Engineer: The target is a CopY family transcriptional regulator from Lewinellaceae: MEIPDPHQLSRRERQIMDLFFQHGELSAQAVQEQLPDAPGYATVRSLLRILEEKGHLSHSKSGRQFIYRPVAGVEKVKHQRLNHLLRTFFGGSISEAVAAFIQDPDNDLRPEELEELDKIIREARDK

The starting minibinder is: SAFEALKLLLEFVIDFAEYSEAMKDFSKKFIDILEKLVKQLKENLKKGDEEERKKIYKDFRKQLAELMEKFMKNAKKELEKLEKEEEKNN

Backbone model:
């Protein structure tokens, strides 16, 4: 199953998905109660339906209402992706490169490299 | 090279920020501290003394190692939290 791309979500849709990543399962009422500057209940239900149609949420029926949850694949992939990043860092070239810099007193930064690094750091901060 | 190592680390930290608000906060703090360390390094190196330069880089490397250790502890803790949340939702 292809994993949904979170960059294809509107700002409001992303806010809703963040609630689900924090809380797991939520009803439409619970989403409305916790969403900042929440729209009307009908609008919240429409957004949840859209997110379900896009493959980001599923629901089950609990009594008189739908209880929504992230598609299990989305949460599993987020966890697997984080694990992959950590394994790549600890056991891969990033960890080796940084360790080599930390442990090698002769591996210094040149002035032009310091200026470029400073620029990259500022750009990262502004995002 | 030293530059490539730090660039790779920064790219990793930026990618890490995408996984939760807590991880975004950890990455933001890492970037803020790294900026200060690099600025301190640049200012201290302006002296030009080779004996001082060796000590300046040693101090920078120590501070960077401490920063990385703290970031990685936070990253591991956040991963464990996500795993526990999956267990609760079963």
């Amino acid at each position: 199953m292809e994993i949904p791309d979170p960059h294809q979500l509107s700002r409001r849709e992303r806010q809703i998905m963040d609630l689900f990543f924090q809380h797991g399962e939520l009803s439409a009422q619970a989403v409305q109660e916790q969403l900042p500057d929440a729209p009307g209940y009908a609008t919240v239900r429409s957004l949840l339906r859209i997110l379900e149609e896009k493959g980001h949420l599923s629901h089950s029926k609990s009594g008189r209402q739908f209880i929504y949850r992230p598609v299990a694949g989305v949460e599993k992939v987020k966890h697997q992706r984080l694990n992959h990043l950590l394994r790549t860092f600890f056991g891969g070239s990033i960890s080796e490169a940084v360790a080599a810099f930390i442990q090698d007193p002769d591996n210094d930064l040149r002035p032009e490299e310091l200026e470029e690094l400073d620029k990259i750091i500022r750009e990262a901060r502004d995002k | 090279s030293a530059f490539e190592a730090l660039k790779l680390l920064l790219e990793f930290v930026i990618d890490f920020a995408e996984y939760s608000e807590a991880m975004k906060d950890f990455s933001k703090k890492f970037i803020d501290i790294l900026e200060k360390l690099v600025k301190q390094l640049k200012e201290n190196l302006k002296k030009g003394d080779e004996e001082e330069r060796k000590k300046i880089y040693k101090d920078f490397r120590k501070q960077l190692a401490e920063l990385m250790e703290k970031f990685m502890k936070n990253a591991k803790k956040e991963l464990e939290k996500l795993e526990k949340e999956e267990e609760k939702n079963n």

Analyst: All structures and binding outcomes here are computed, not measured.

Engineer: What happens with phenylalanine in place of the binder's Tyr19 and glutamate in place of its Asp32?

Analyst: The candidate ranks better and becomes the template for further substitutions. In the binder's loop, Phe19 still rests against target Arg81, Leu82 and Leu85, but loses tyrosine's Lys78 contact and hydrogen bond to Arg81. On helix 2, the salt bridge to target Arg125 disappears. These losses don't explain the gain, and neither substitution can be credited alone.

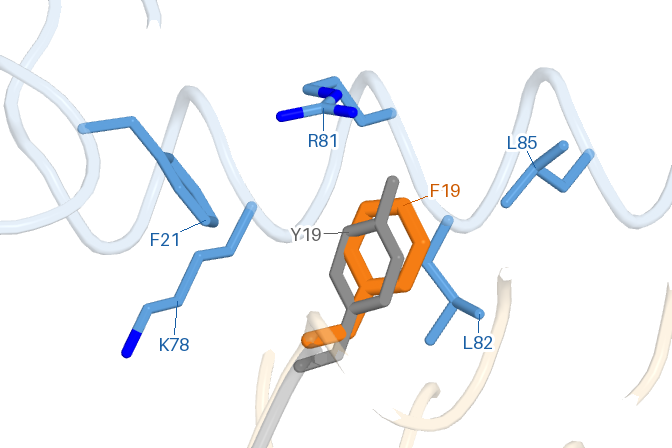
Phenylalanine (orange) in place of Tyr19 (gray), with target residues including Arg81, Leu82 and Leu85 in blue. These views use one predicted model apiece and draw its polar contacts as dashes; the description keeps to bonds found in a majority of the models.

Engineer: And alanine in place of Leu79, on binder helix 3?

Analyst: Predicted affinity is about the same, so the template stays. Alanine keeps target Leu82 but cannot reach Leu86, suggesting that contact is dispensable here.

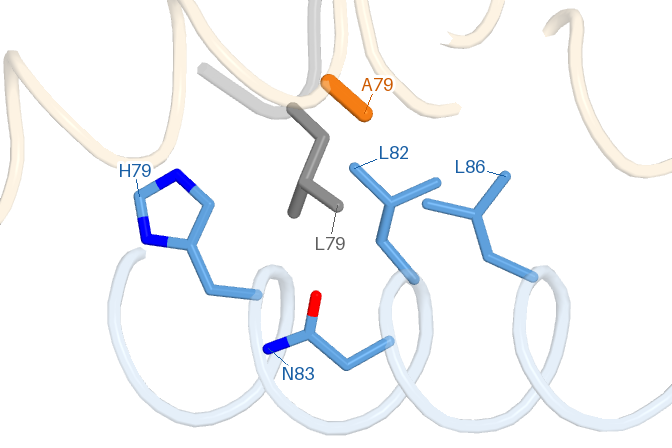
Alanine in place of Leu79, near target Leu82 and Leu86.

Engineer: Lysine in place of Arg61, on the same helix?

Analyst: It ranks about level and isn't kept. Lysine loses the Pro105 contact and Asp108 salt bridge on the target, but still donates hydrogen bonds to the backbone of Phe101, Asp104 and Asn107, which may suffice.

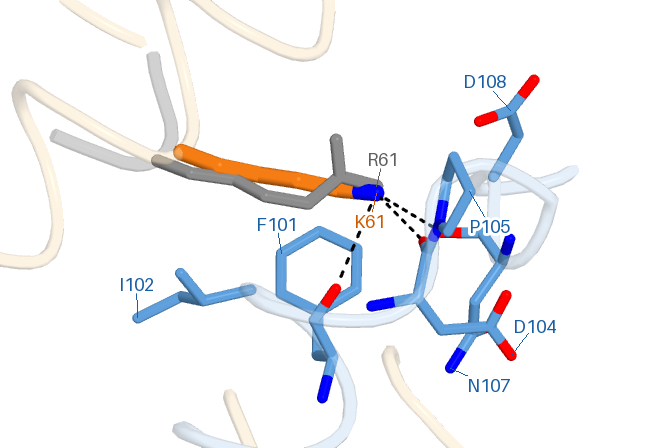
Lysine in place of Arg61, near target Phe101, Asp104, Asn107 and Asp108.

Engineer: What about leucine in place of Glu35, on binder helix 2?

Analyst: That is predicted to improve binding and is carried forward. Leucine gives up the salt bridge to target Arg125, still lies against Ile121 and Arg125, and adds Arg122. Arginine has a long nonpolar stem, so this patch may suit a hydrophobic partner despite its charge.

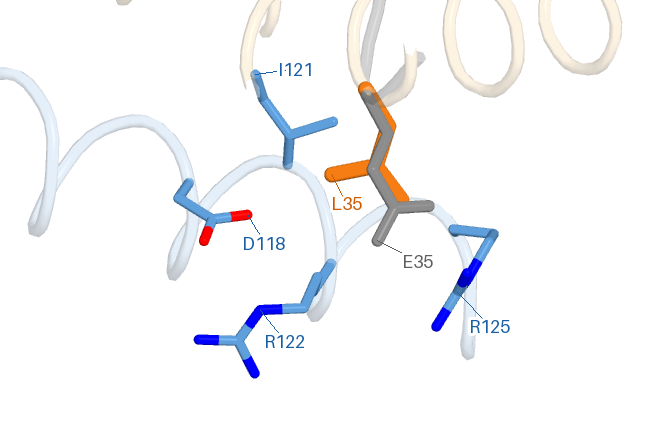
Leucine in place of Glu35, near target Ile121, Arg122 and Arg125.

Engineer: Methionine in place of Tyr57, on binder helix 3?

Analyst: Predicted affinity increases, making this the template. Tyrosine touches target Asp108 and hydrogen-bonds to the Leu109 backbone, whereas methionine meets Phe101 and Asn107. Binder Leu41 and Leu45 also gain target Leu109 and Pro111, respectively. A flexible, nonpolar chain may let the binder settle closer to this target loop.

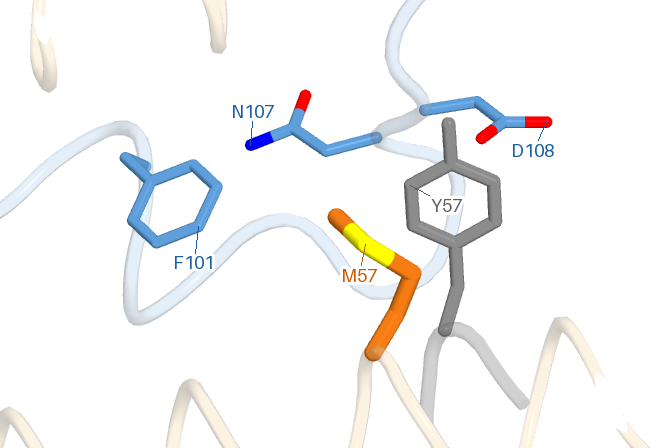
Methionine in place of Tyr57, overlaid near target Phe101, Asn107 and Asp108.

Engineer: And methionine in place of Phe16, on binder helix 1?

Analyst: This ranks worse, so Phe16 stays. Methionine keeps target Leu85 and adds Leu82 and Leu86, but the new contacts of binder Leu41 and Leu45 vanish. The rigid ring may support the overall fit better.

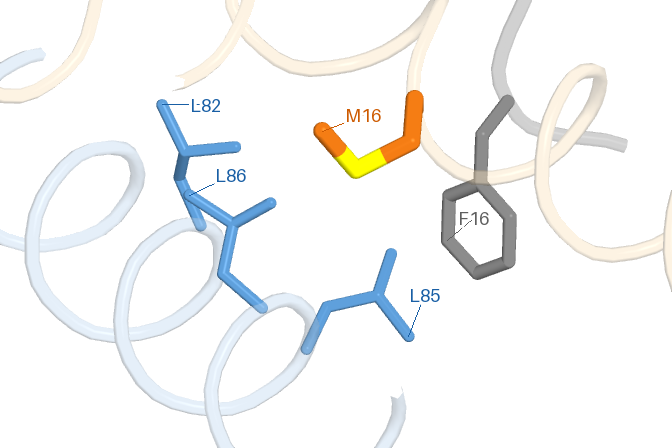
Methionine in place of Phe16, overlaid near target Leu82, Leu85 and Leu86.

Engineer: How does isoleucine in place of Phe3 fare, early in that helix?

Analyst: It is predicted to impair binding and is dropped. Both residues touch target Glu113 and Leu117, but only phenylalanine reaches Glu116. The broad ring probably covers this target helix better.

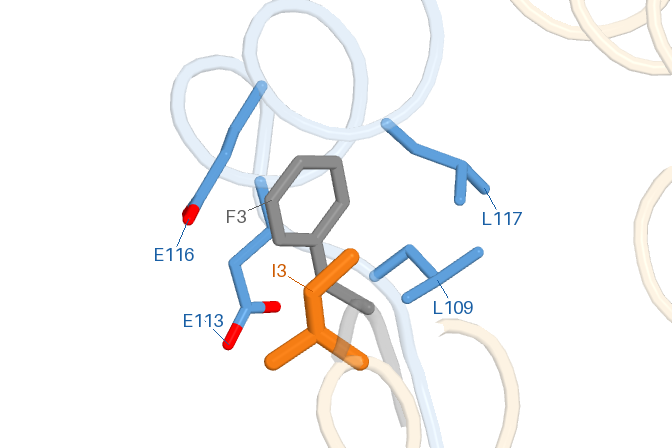
Isoleucine in place of Phe3, near target Glu113, Glu116 and Leu117.

Engineer: Phenylalanine in place of Leu64, on binder helix 3?

Analyst: The candidate is expected to be a weaker binder, so leucine remains. The ring adds target Val98 to Phe101 and Ile102, but binder Leu6 loses target Leu109, and binder Met57 loses target Asn107. Extra bulk may displace its neighbors.

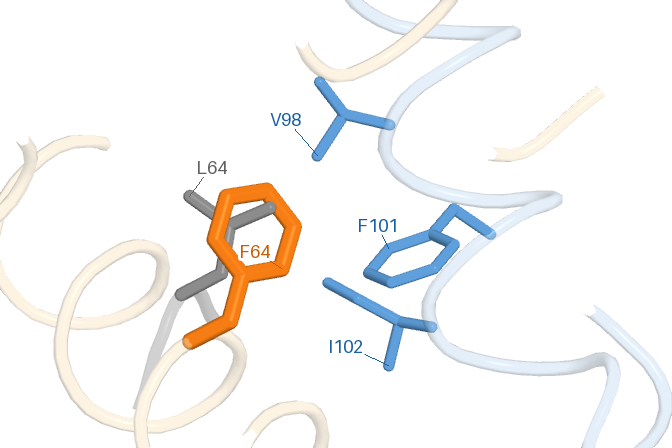
Phenylalanine in place of Leu64, near target Val98, Phe101 and Ile102.

Engineer: What about arginine in place of Leu6 on binder helix 1, with isoleucine in place of Leu82 on binder helix 3?

Analyst: The pair ranks far worse and is discarded. In the template, Leu6 sits among target Phe101, Leu109 and Leu117, while binder Leu82 meets target Lys78 and His79. The candidate cannot be placed reliably, so its contacts are unknown. Burying a charge in that hydrophobic cluster is a plausible cause, though neither substitution is isolated.

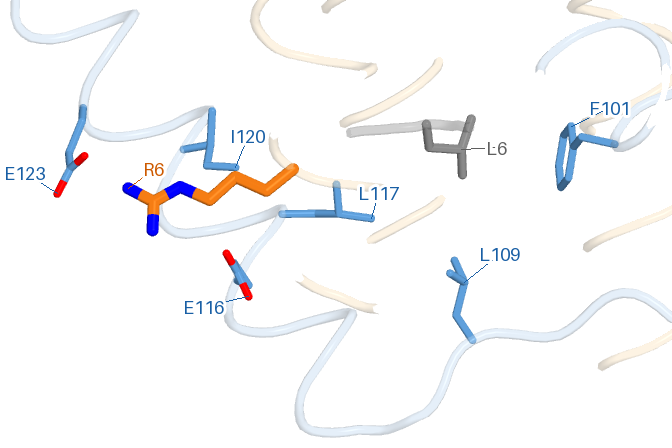
Arginine in place of Leu6, superimposed on the template's pose near target Phe101, Leu109 and Leu117.

Engineer: Aspartate in place of Lys7, on binder helix 1?

Analyst: Predicted affinity decreases, and lysine stays. Either residue touches target Ile120, so that contact doesn't explain it. Aspartate's negative charge might sit poorly near target Glu116.

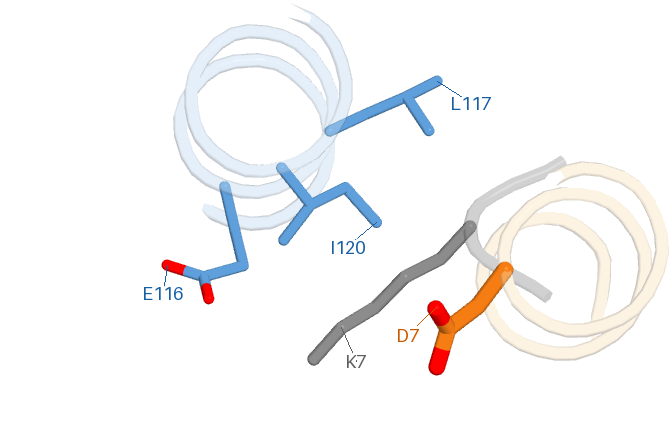
Aspartate in place of Lys7, near target Glu116 and Ile120.

Engineer: And asparagine in place of the binder's Met57?

Analyst: It is computed to be unfavorable, so methionine stays. Asparagine leaves target Phe101 and Asn107 to hydrogen-bond with Asp108. Together with the tyrosine result, this suggests that nonpolar contact with Phe101 is worth more here than a hydrogen bond to the loop.

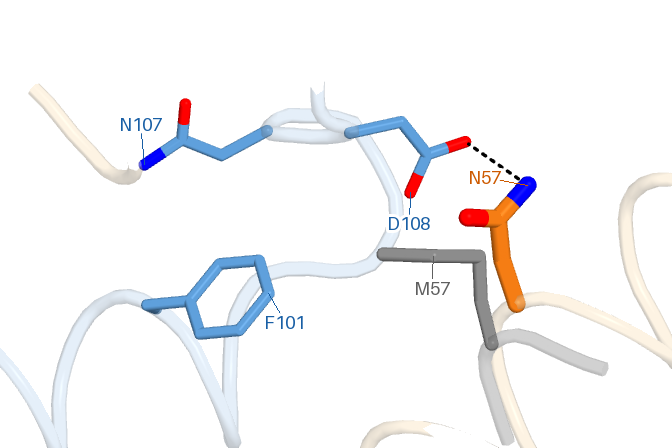
Asparagine in place of Met57, near target Phe101, Asn107 and Asp108.

Engineer: Asparagine in place of Leu9, on binder helix 1?

Analyst: Predicted affinity decreases sharply, and the template stands. Leucine spans target Phe89 and Val98, while asparagine retains only Val98. Although similar in size, its amide probably pays heavily for leaving water to face a nonpolar surface.

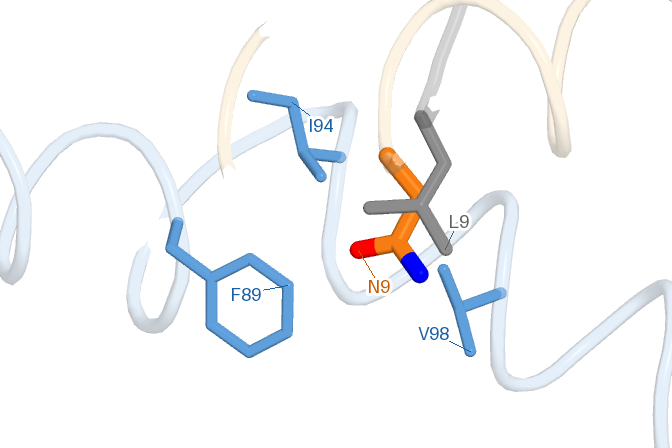
Asparagine in place of Leu9, near target Phe89 and Val98.

Engineer: Valine in place of Ala2, at that helix's start?

Analyst: The candidate ranks worse and is set aside. Valine adds target Leu109 to Phe101 and Asn107, but binder Leu6 loses target Phe101, and binder Met57 loses target Asn107. Space here appears tight.

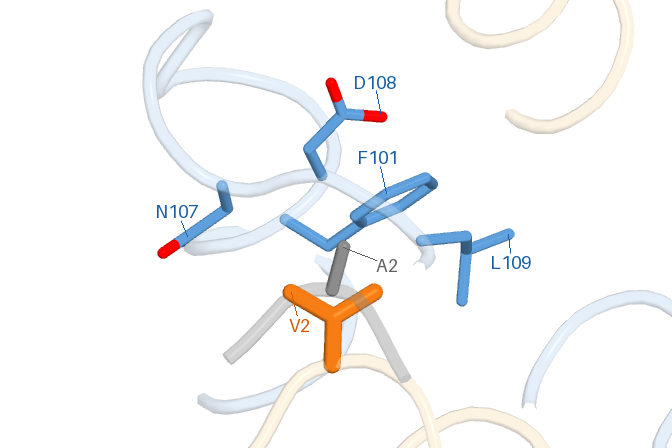
Valine in place of Ala2, near target Phe101, Asn107 and Leu109.

Engineer: What does arginine in place of Met72 do, on binder helix 3?

Analyst: It is computed to be favorable and joins the template. Both side chains lie against target Phe90, so the contacts offer no explanation. Arginine can pair its charge with an aromatic face, but that is conjecture here.

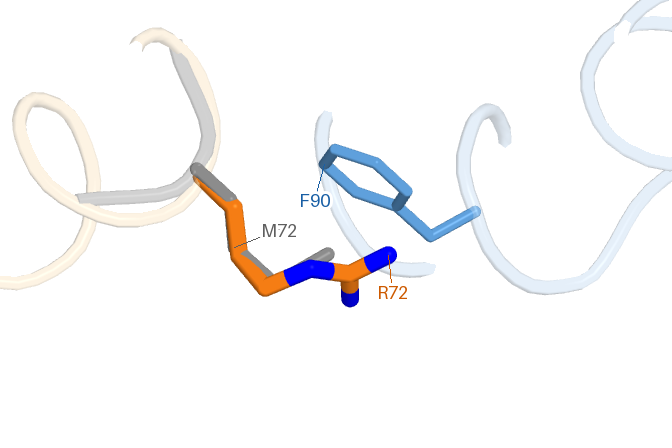
Arginine in place of Met72, near target Phe90.

Engineer: Phenylalanine in place of Leu34, on binder helix 2?

Analyst: That is predicted to impair binding and isn't adopted. The contact with target Ile121 persists, but binder Leu9 loses target Phe89, and binder Leu41 loses target Leu109. The larger ring may shift the helices.

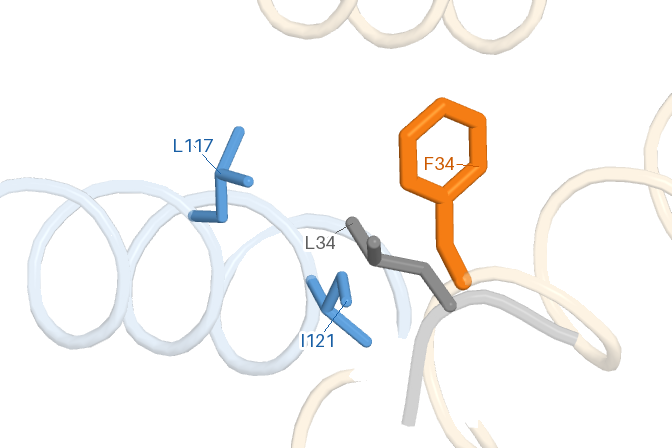
Phenylalanine in place of Leu34, near target Leu117 and Ile121.

Engineer: Leucine in place of Glu86, late in binder helix 3?

Analyst: Predicted affinity hardly changes, so glutamate stays. Leucine keeps target Lys76 and gains target Glu75, while binder Glu85 and Asn89 let go of Glu75. It may be an even trade.

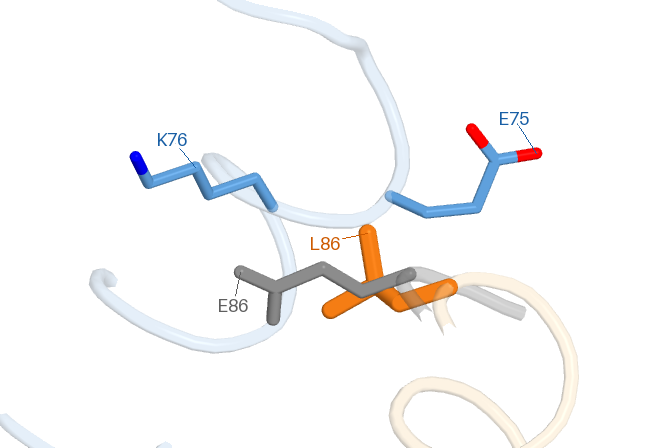
Leucine in place of Glu86, overlaid near target Glu75 and Lys76.

Engineer: And alanine in place of Phe12, on binder helix 1?

Analyst: This is expected to be a weaker binder, so Phe12 remains. The ring spans target Leu85, Phe89 and Ile94, whereas alanine only grazes Ile94, probably leaving a hydrophobic hollow unfilled.

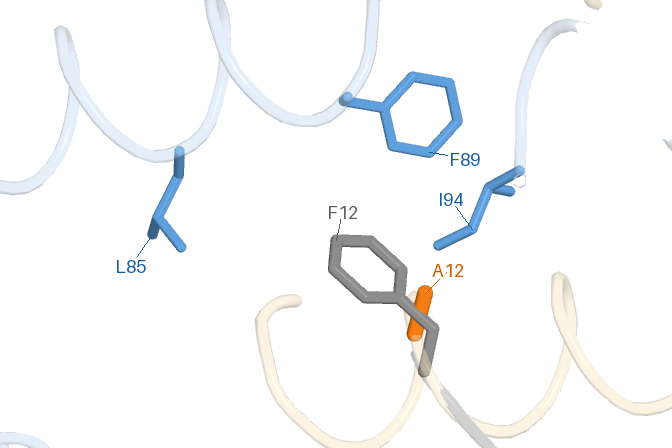
Alanine in place of Phe12, near target Leu85, Phe89 and Ile94.

Engineer: Which design ranks best overall?

Analyst: The template carrying Phe19, Glu32, Leu35, Met57 and Arg72, which ranks far better than the start and has a confidently predicted interface: SAFEALKLLLEFVIDFAEFSEAMKDFSKKFIEILLKLVKQLKENLKKGDEEERKKIMKDFRKQLAELMEKFRKNAKKELEKLEKEEEKNN

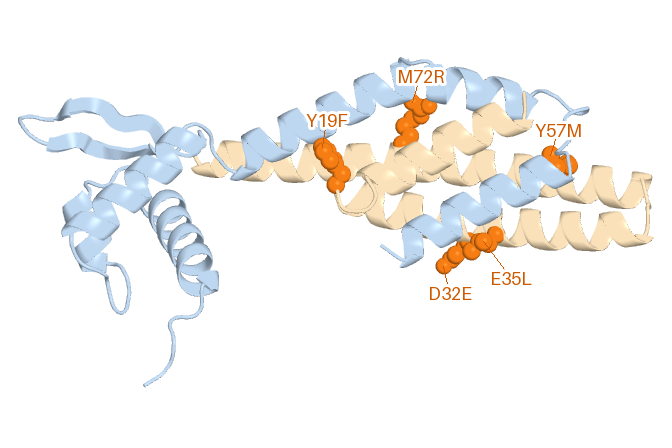
The final complex, with the target pale blue, the binder pale orange and substituted side chains as orange spheres.

Engineer: So what does this target want from a binder?

Analyst: The predictions favor a closely fitted hydrophobic face. On binder helix 1, that means leucines at 6 and 9 against target Phe101, Leu117, Phe89 and Val98, aromatic rings at 3, 12 and 16, and a small residue at 2. On the other helices, they favor leucine at 35 beside target Ile121, methionine at 57 against target Phe101, and arginine at 72 against target Phe90. Binder position 61 accepts arginine or lysine for bonding to the target's backbone, while 79 tolerates alanine and 86 leucine.

They disfavor a polar residue at binder position 9 or 57, aspartate at 7 and probably a charge at 6. They also argue against removing the helix 1 rings or adding bulk at 2, 34 or 64, where a larger side chain comes with lost contacts elsewhere.